The target is the LPS export ABC transporter periplasmic protein LptC.

Target sequence: MIRRSTLRGVLALSALAALTWLAARDRSQPESAPIEDLDPRLNYALWDFSATLLDRTGKQNLRIDAPMLRNNARSQVGTIENPRIRIQQQADEWYITADSAVVTADREYVSLVGTVDLRRENRRTREVLEIRTRDVLLNVDPRTASTESAVTLIQEGDRVDAIGMKLDMKTNSYELLNEVRARYATP

Starting minibinder: MKKKVDLDLDVEINGEEARLEMEFTIPDDVEVEDVSVDDDGVTILLKRDGEEPIPVRLYYSVLD

Predicted structure:
């Protein structure tokens, strides 16, 4: 009766998406402060926040930890401060951190604001990919991440720098957009 | 000054059952008035004595 759509989607990121939808869509408006929010309920933050999504077999697909989730009194959708996100994708574990996480107005994207670190570790091979960048937009469907900022990728000692990136978390593929420069470790 | 809240919720996301575990801390003078689950998400009502309850909405419809 209720949902019938495919579940598939980006379970983990979607749960976050709902929490933060309106708060940060607009990076600071000309209105220097969001209109004097007369509502003292801005004190209703959730502290030491964590959320864990488990599938029907009890397997953890997503976990989010953050020191605080602030509620926007106007939209009543929160901004997650300093999130640490762990996503299980097949044999890969993704670890993502940002200065804050906010859902876009249309709830199709999660904006990871500020300094973003994405680290993938494959549990079978133990290979590690680390991506350092800023201001990442996570697309809930399909499961992709993109940024126009400078990106540094580090894998097994190899380093690639670029401007802009699109990452497909399902296929573990990435596209570097501009000014690509690679430096390979010599065995 | 703060207290821990643990929630363990059975949810249905896009027709598939899942479990959502949440933990957080709120001020001692705030209570969780109600927690409701529907097909769009979870709503947590927070209330401080003498004030109207404040909903915090957790949508999971975007899990598609």
């Amino acid at each position: 009766m209720i949902r019938r759509s495919t579940l598939r989607g980006v379970l983990a990121l979607s749960a976050l998406a709902a929490l933060t939808w309106l708060a940060a869509r607009d990076r600071s408006q000309p209105e220097s402060a969001p209109i004097e929010d007369l509502d003292p309920r801005l004190n209703y933050a959730l502290w030491d926040f964590s959320a864990t999504l488990l599938d029907r077999t009890g397997k953890q697909n997503l976990r989010i930890d953050a020191p605080m989730l602030r509620n926007n009194a106007r939209s009543q959708v929160g901004t997650i401060e300093n999130p640490r996100i762990r996503i299980q994708q097949q044999a890969d574990e993704w670890y993502i951190t940002a200065d804050s996480a906010v859902v876009t107005a249309d709830r199709e994207y999660v904006s990871l604001v500020g300094t973003v670190d994405l680290r993938r570790e494959n549990r079978r091979t133990r290979e590690v990919l680390e991506i350092r960048t800023r201001d990442v937009l996570l697309n809930v469907d399909p499961r992709t991440a993109s940024t126009e900022s400078a990106v540094t990728l580090i894998q097994e000692g190899d380093r690639v720098d670029a401007i802009g990136m699109k990452l497909d978390m399902k296929t573990n593929s990435y596209e570097l957009l501009n000014e690509v420069r690679a430096r390979y470790a010599t065995p | 000054m703060k207290k821990k809240v643990d929630l363990d919720l059975d949810v249905e996301i896009n027709g598939e059952e899942a479990r959502l575990e949440m933990e957080f801390t709120i001020p001692d003078d705030v209570e969780v008035e109600d927690v409701s689950v529907d097909d769009d998400g979870v709503t947590i009502l927070l209330k401080r004595d003498g004030e109207e309850p404040i909903p915090v909405r957790l949508y999971y419809s975007v899990l598609d």

All structures and binding outcomes here are computational predictions, and none has been measured.

What happens when the binder has glutamate in place of Thr25, serine in place of Pro55 and glutamine in place of Leu63?

Result: Predicted affinity is essentially unchanged, so the starting design stays. Glu25 keeps the backbone hydrogen bond and packing with target Trp47, but sits near the like-charged Asp48. Ser55 only grazes the target, and Gln63 gives up leucine's contact with target Leu11.

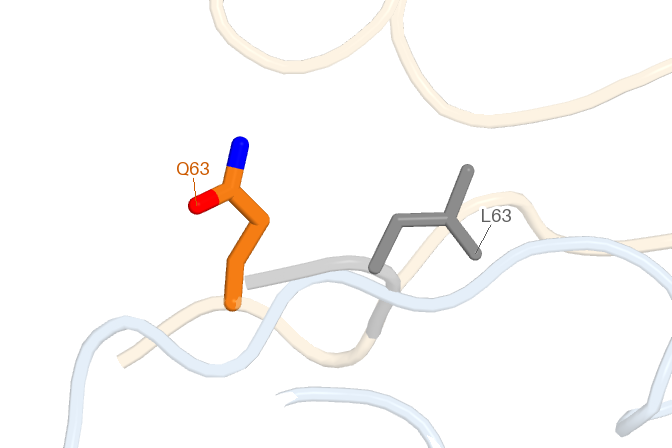
Glutamine in place of Leu63, with the old side chain gray and the new orange; no target residue (otherwise blue) is near enough to draw. The close-ups each come from a single predicted structure, whose polar contacts are dashed; the discussion ignores those that don't recur across predictions.

How about phenylalanine in place of Lys2, isoleucine in place of Leu20 and arginine in place of Phe24?

Result: The mutant scores far below the starting design, yields no reliable pose and is dropped. Binder Leu20 had rested on target Leu53, and Phe24 on Leu46 and Phe49. A charge in that hydrophobic patch is a plausible culprit, though the mutations are not separated.

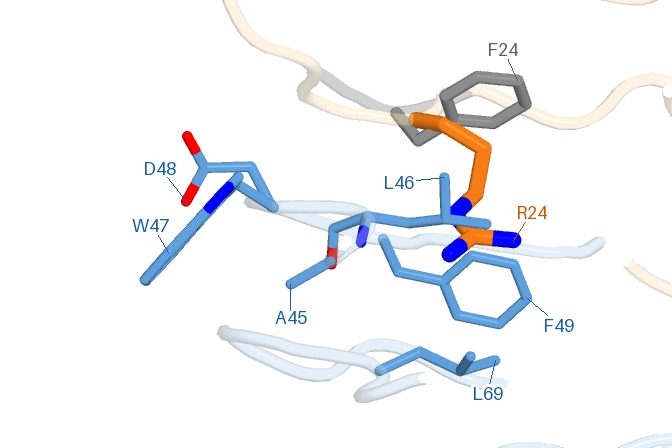
Arginine in place of Phe24, overlaid on the earlier pose near target Leu46, Trp47 and Phe49.

What comes of leucine in place of Ala18, lysine in place of Arg19 and tyrosine in place of Leu58?

Result: The combination is predicted to be tolerated, without displacing the starting design. Leu18 reaches target Leu53 and Asp55, while Tyr58 trades Leu19 for Phe49, Ala51 and Leu69. Lys19 keeps its backbone bond to target Leu54 but loses the packing there, so gains and losses may cancel.

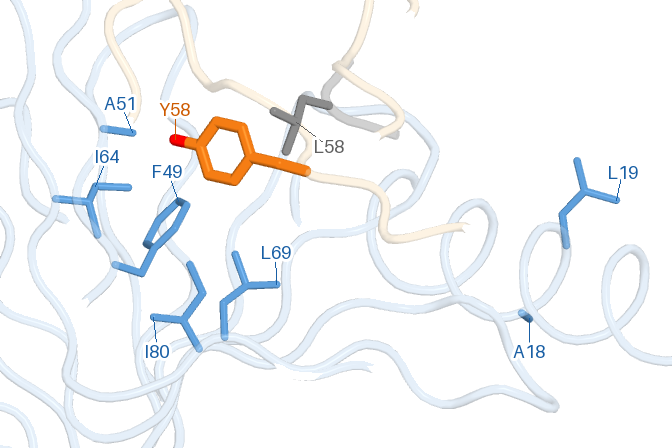
Tyrosine in place of Leu58, near target Phe49, Ala51 and Leu69.

Does isoleucine in place of Glu21, in the binder's second strand, make a difference?

Result: Predicted affinity increases, and this becomes the best design so far. The backbone bond to target Thr52 persists, while packing on Leu54 is lost. As the pose shifts, binder Ala18, Leu46 and Val56 settle against target Leu53, Tyr44 and Asn71, respectively. Beta-branched isoleucine suits strands, so it may help by steadying the edge that pairs with the target.

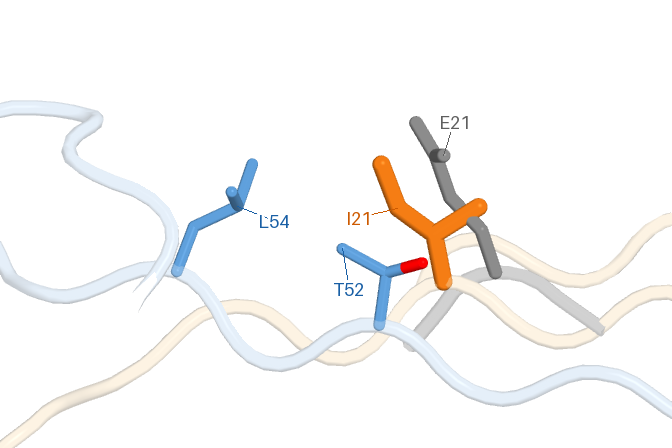
Isoleucine in place of Glu21, beside target Thr52 and Leu54.

What does proline in place of Glu52 do?

Result: The modelled interface is about as good as before, and the mutation is not kept. This binder loop position goes from no lasting contact to merely brushing target Tyr44. Elsewhere, binder Arg57 approaches the like-charged target Arg107.

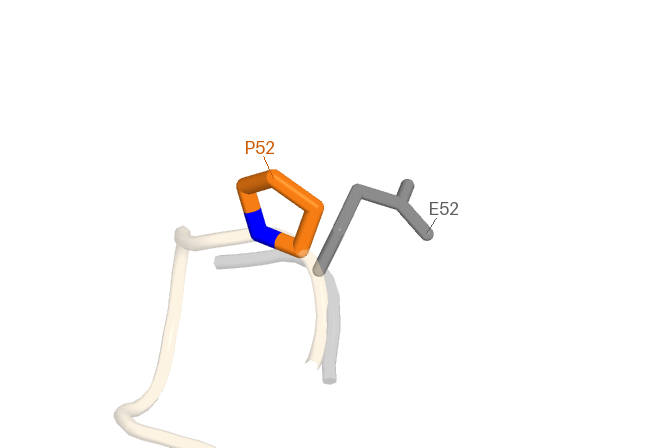
Proline in place of Glu52, with no target residue in drawing range.

And leucine in place of Thr43, in the fourth strand?

Result: The mutant scores level with the best design so far and is set aside. Neither side chain holds a contact with the target, so the added hydrophobic surface has no partner there.

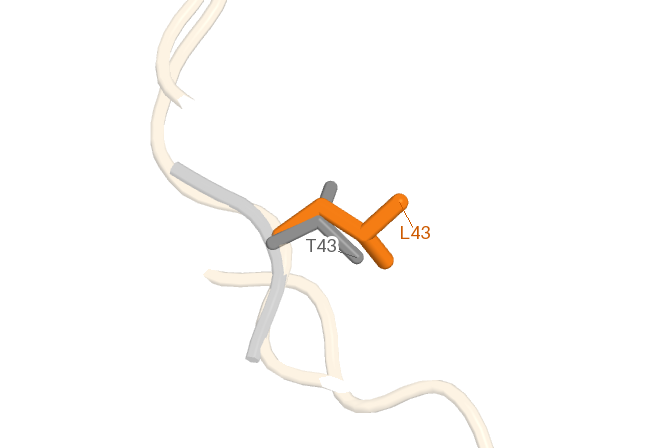
Leucine in place of Thr43, with no target residue close enough to show.

What follows from phenylalanine in place of Val11, glutamine in place of Phe24 and serine in place of Asp34?

Result: The calculation strongly disfavors this mutant, which has no dependable pose and is discarded. Binder Val11 had only skimmed target Leu53, and Asp34 had no stable contact. Both mutants that put a polar residue at position 24 lose their pose, suggesting that target Leu46 and Phe49 need a hydrophobic partner, although neither isolates that mutation.

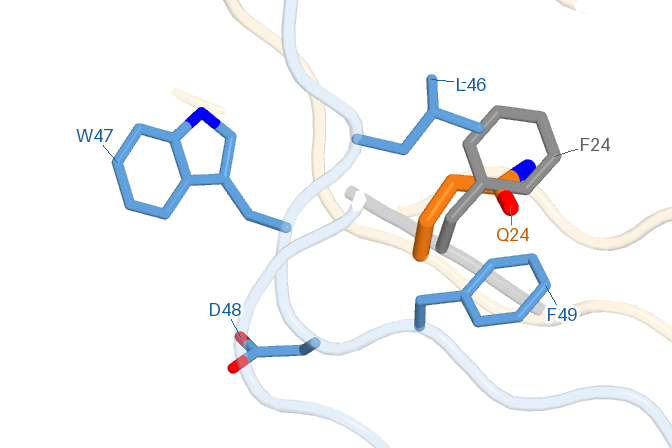
Glutamine in place of Phe24, overlaid on the earlier pose near target Leu46 and Phe49.

Consider glutamate in place of Val37, phenylalanine in place of Ile44 and asparagine in place of Lys47: what changes?

Result: Predicted affinity holds steady, and none is carried forward. All three binder positions are peripheral: 37 makes no lasting contact, 44 grazes target Leu46 with either side chain, and 47 loses only a faint touch on Tyr44.

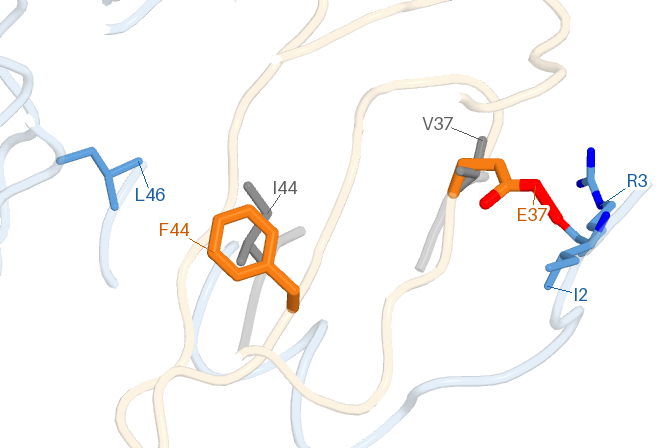
Glutamate in place of Val37 and phenylalanine in place of Ile44, with target Ile2, Arg3 and Leu46.

How does the binder fare with isoleucine in place of Val11, asparagine in place of Met22 and asparagine in place of Asp34?

Result: The modelled interface deteriorates, so the mutant is dropped. Met22 had packed against target Phe49, whereas Asn22 hydrogen-bonds to the backbone of Ser50. That bond may be poor compensation for hydrophobic packing. Positions 11 and 34 stay marginal, but their share of the loss is unknown.

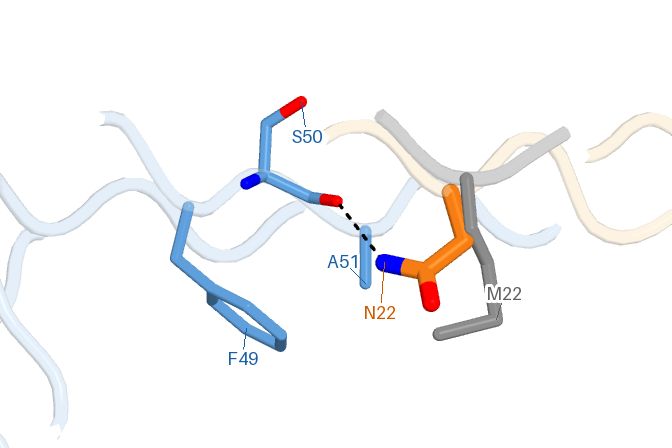
Asparagine in place of Met22, beside target Phe49, Ser50 and Ala51.

Does glutamine in place of Val37 matter on its own?

Result: The mutation is predicted to be neutral and is not retained. Like valine and glutamate before it, glutamine finds no steady partner on the target.

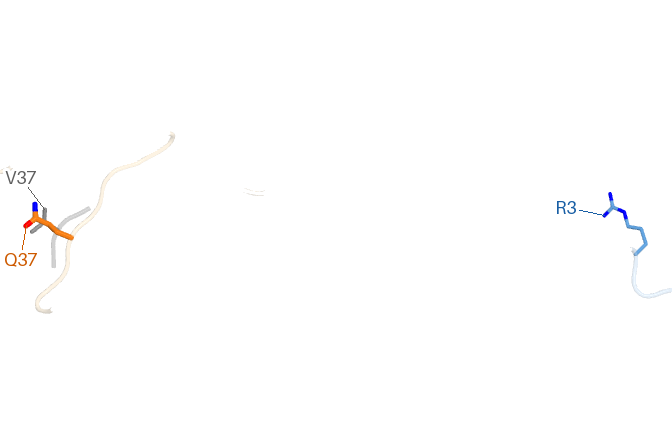
Glutamine in place of Val37, with target Arg3.

What about phenylalanine in place of Leu20, phenylalanine in place of Glu51 and alanine in place of Pro55?

Result: This mutant scores below the best design so far and goes no further. Phe20 spreads from target Leu53 onto Ala51 and Thr52, while Phe51 hardly reaches the target. Ala55 loses proline's backbone bond to target Asn71 and its packing on Gln76. Binder Val56 also leaves target Leu46 and Asn71, so the broader contact at 20 may come at the expense of the fifth strand.

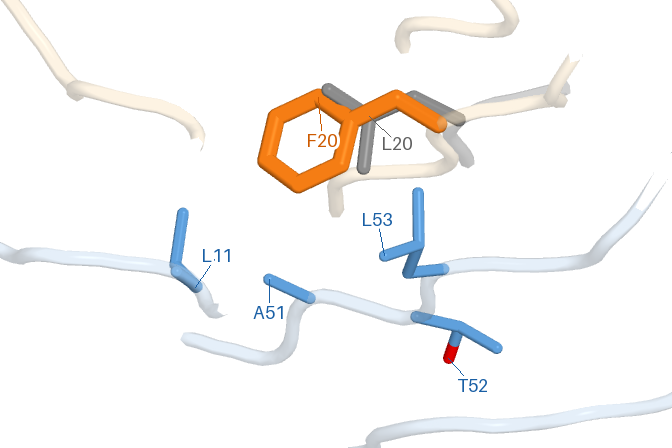
Phenylalanine in place of Leu20, near target Ala51, Thr52 and Leu53.

What is the effect of asparagine in place of Asp34, asparagine in place of Asp38 and serine in place of Tyr59?

Result: Together they are predicted to be damaging and are left behind. Binder positions 34 and 38 have no steady contact before or after. Tyr59, however, had come to lie against target Val103 and Arg107, and little serine cannot fill that space. Losing the ring is the likeliest cause, though removing two negative charges could contribute.

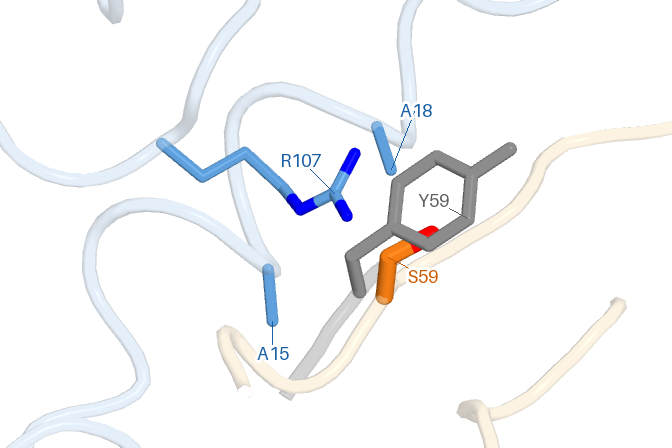
Serine in place of Tyr59, with target Ala15, Ala18 and Arg107.

Is valine in place of Ile21 any different?

Result: The two score about alike, and isoleucine stays. Valine preserves the backbone bond to target Thr52. It is also beta-branched, which fits the idea that strand preference matters more here than side-chain reach.

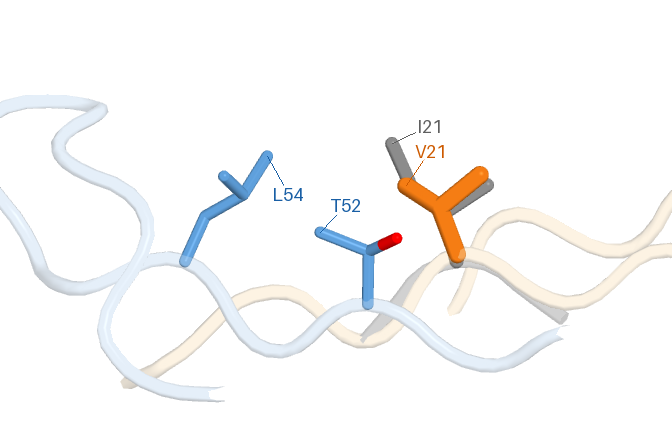
Valine in place of Ile21, beside target Thr52 and Leu54.

Where do aspartate in place of Asn14, tyrosine in place of Ala18 and proline in place of Ser61 lead?

Result: The modelled interface improves, making this the best design so far. Tyr18 covers target Leu53, Leu54 and Asp55, where alanine met only Leu53. Pro61 keeps the contact with target Val140 and adds a backbone hydrogen bond to Arg107, perhaps helped by a stiffer loop. Asp14 has no steady contact in this model. The credit belongs to the set, since leucine at 18 also added packing in a mutant that gained nothing.

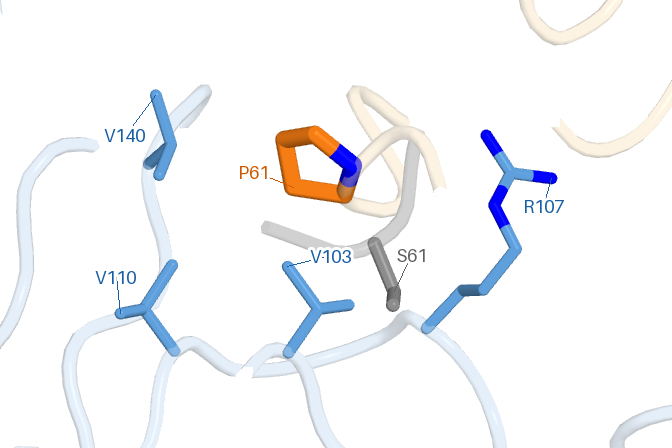
Proline in place of Ser61, near target Val103, Arg107 and Val140.

What does proline in place of Glu52 do in this new background?

Result: Predicted affinity again hardly moves, and glutamate remains. Position 52 makes no stable contact either way. The shifted pose lets binder Glu16 form a salt bridge with target Arg56, to no evident benefit.

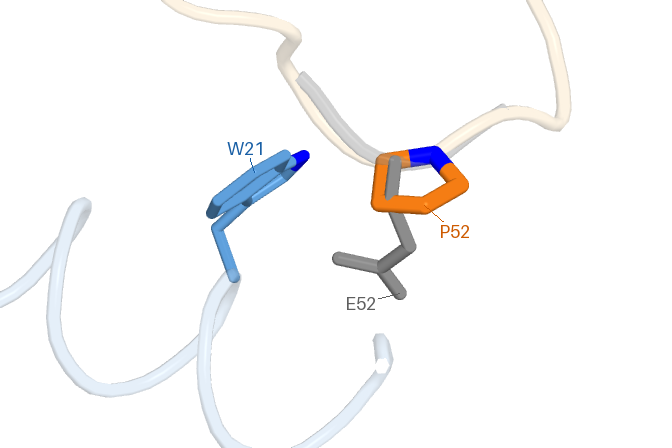
Proline in place of Glu52, with target Trp21.

What happens with leucine in place of Arg19, lysine in place of Val37 and lysine in place of Val62?

Result: The mutant is favored by the calculation and becomes the best design so far. Leu19 retains both the backbone bond and packing with target Leu54, while Lys37 has no lasting contact. Val62 had simply rested against target Glu108; Lys62 forms a salt bridge with it, packs on Arg107 and bonds to that residue's backbone. Binder Arg57 also gains a backbone bond to target Gln76 and packs on Val77. Charge pairing at 62 is an appealing explanation, but it is not tested alone.

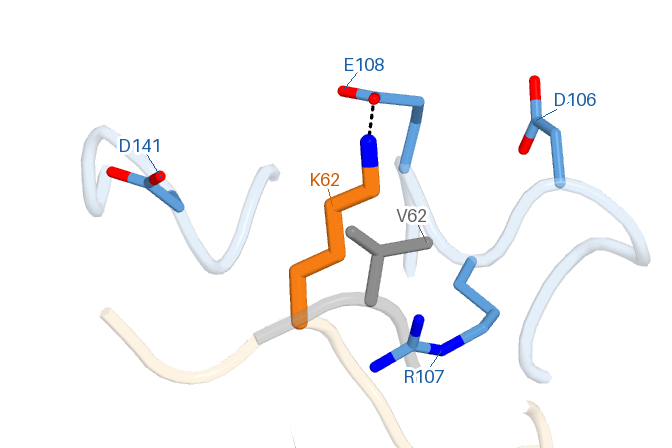
Lysine in place of Val62, among target Asp106, Arg107, Glu108 and Asp141.

That mutant is the best overall, with a confidently modelled interface and predicted affinity far above the start. It carries Asp14, Tyr18, Leu19, Ile21, Lys37, Pro61 and Lys62.

Final sequence: MKKKVDLDLDVEIDGEEYLLIMEFTIPDDVEVEDVSKDDDGVTILLKRDGEEPIPVRLYYPKLD

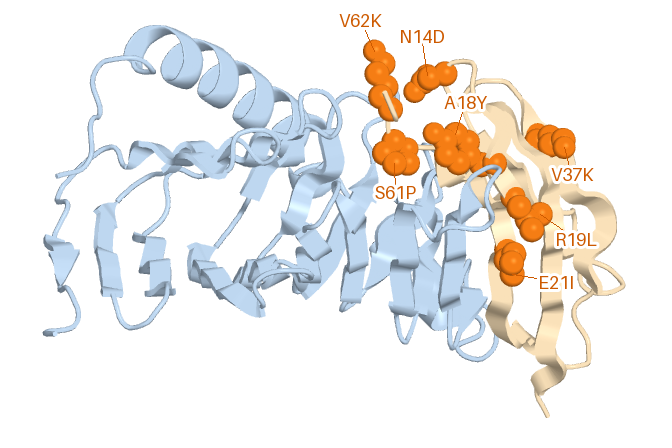
The final complex, with the target pale blue, the binder pale orange and the mutated side chains as orange spheres.

So what does this target want? The predictions favor a binder strand whose positions 19, 21, 23 and 25 pair through the backbone with target Leu54, Thr52, Ser50 and Trp47, with a beta-branched residue at 21. Hydrophobic Leu20, Met22 and Phe24 cover target Leu53, Phe49 and Leu46, and Tyr18 extends that surface.

They also favor a second contact region, where binder Arg57 pairs with the backbone of target Gln76 and Gly78, Leu58 meets Phe49 and Leu69, and a large ring at 59 lies against Val103 and Arg107. In the final model, binder Pro61 rests on target Val140, Lys62 pairs with Glu108, and Asp14 and Asp40 form salt bridges with Arg107.

Judging from mutants with several changes, the things to avoid are polar residues at binder positions 22 and 24, a small residue at 59 and possibly extra bulk at 20. Changes at 37, 43 and 52 alone offer little predicted gain.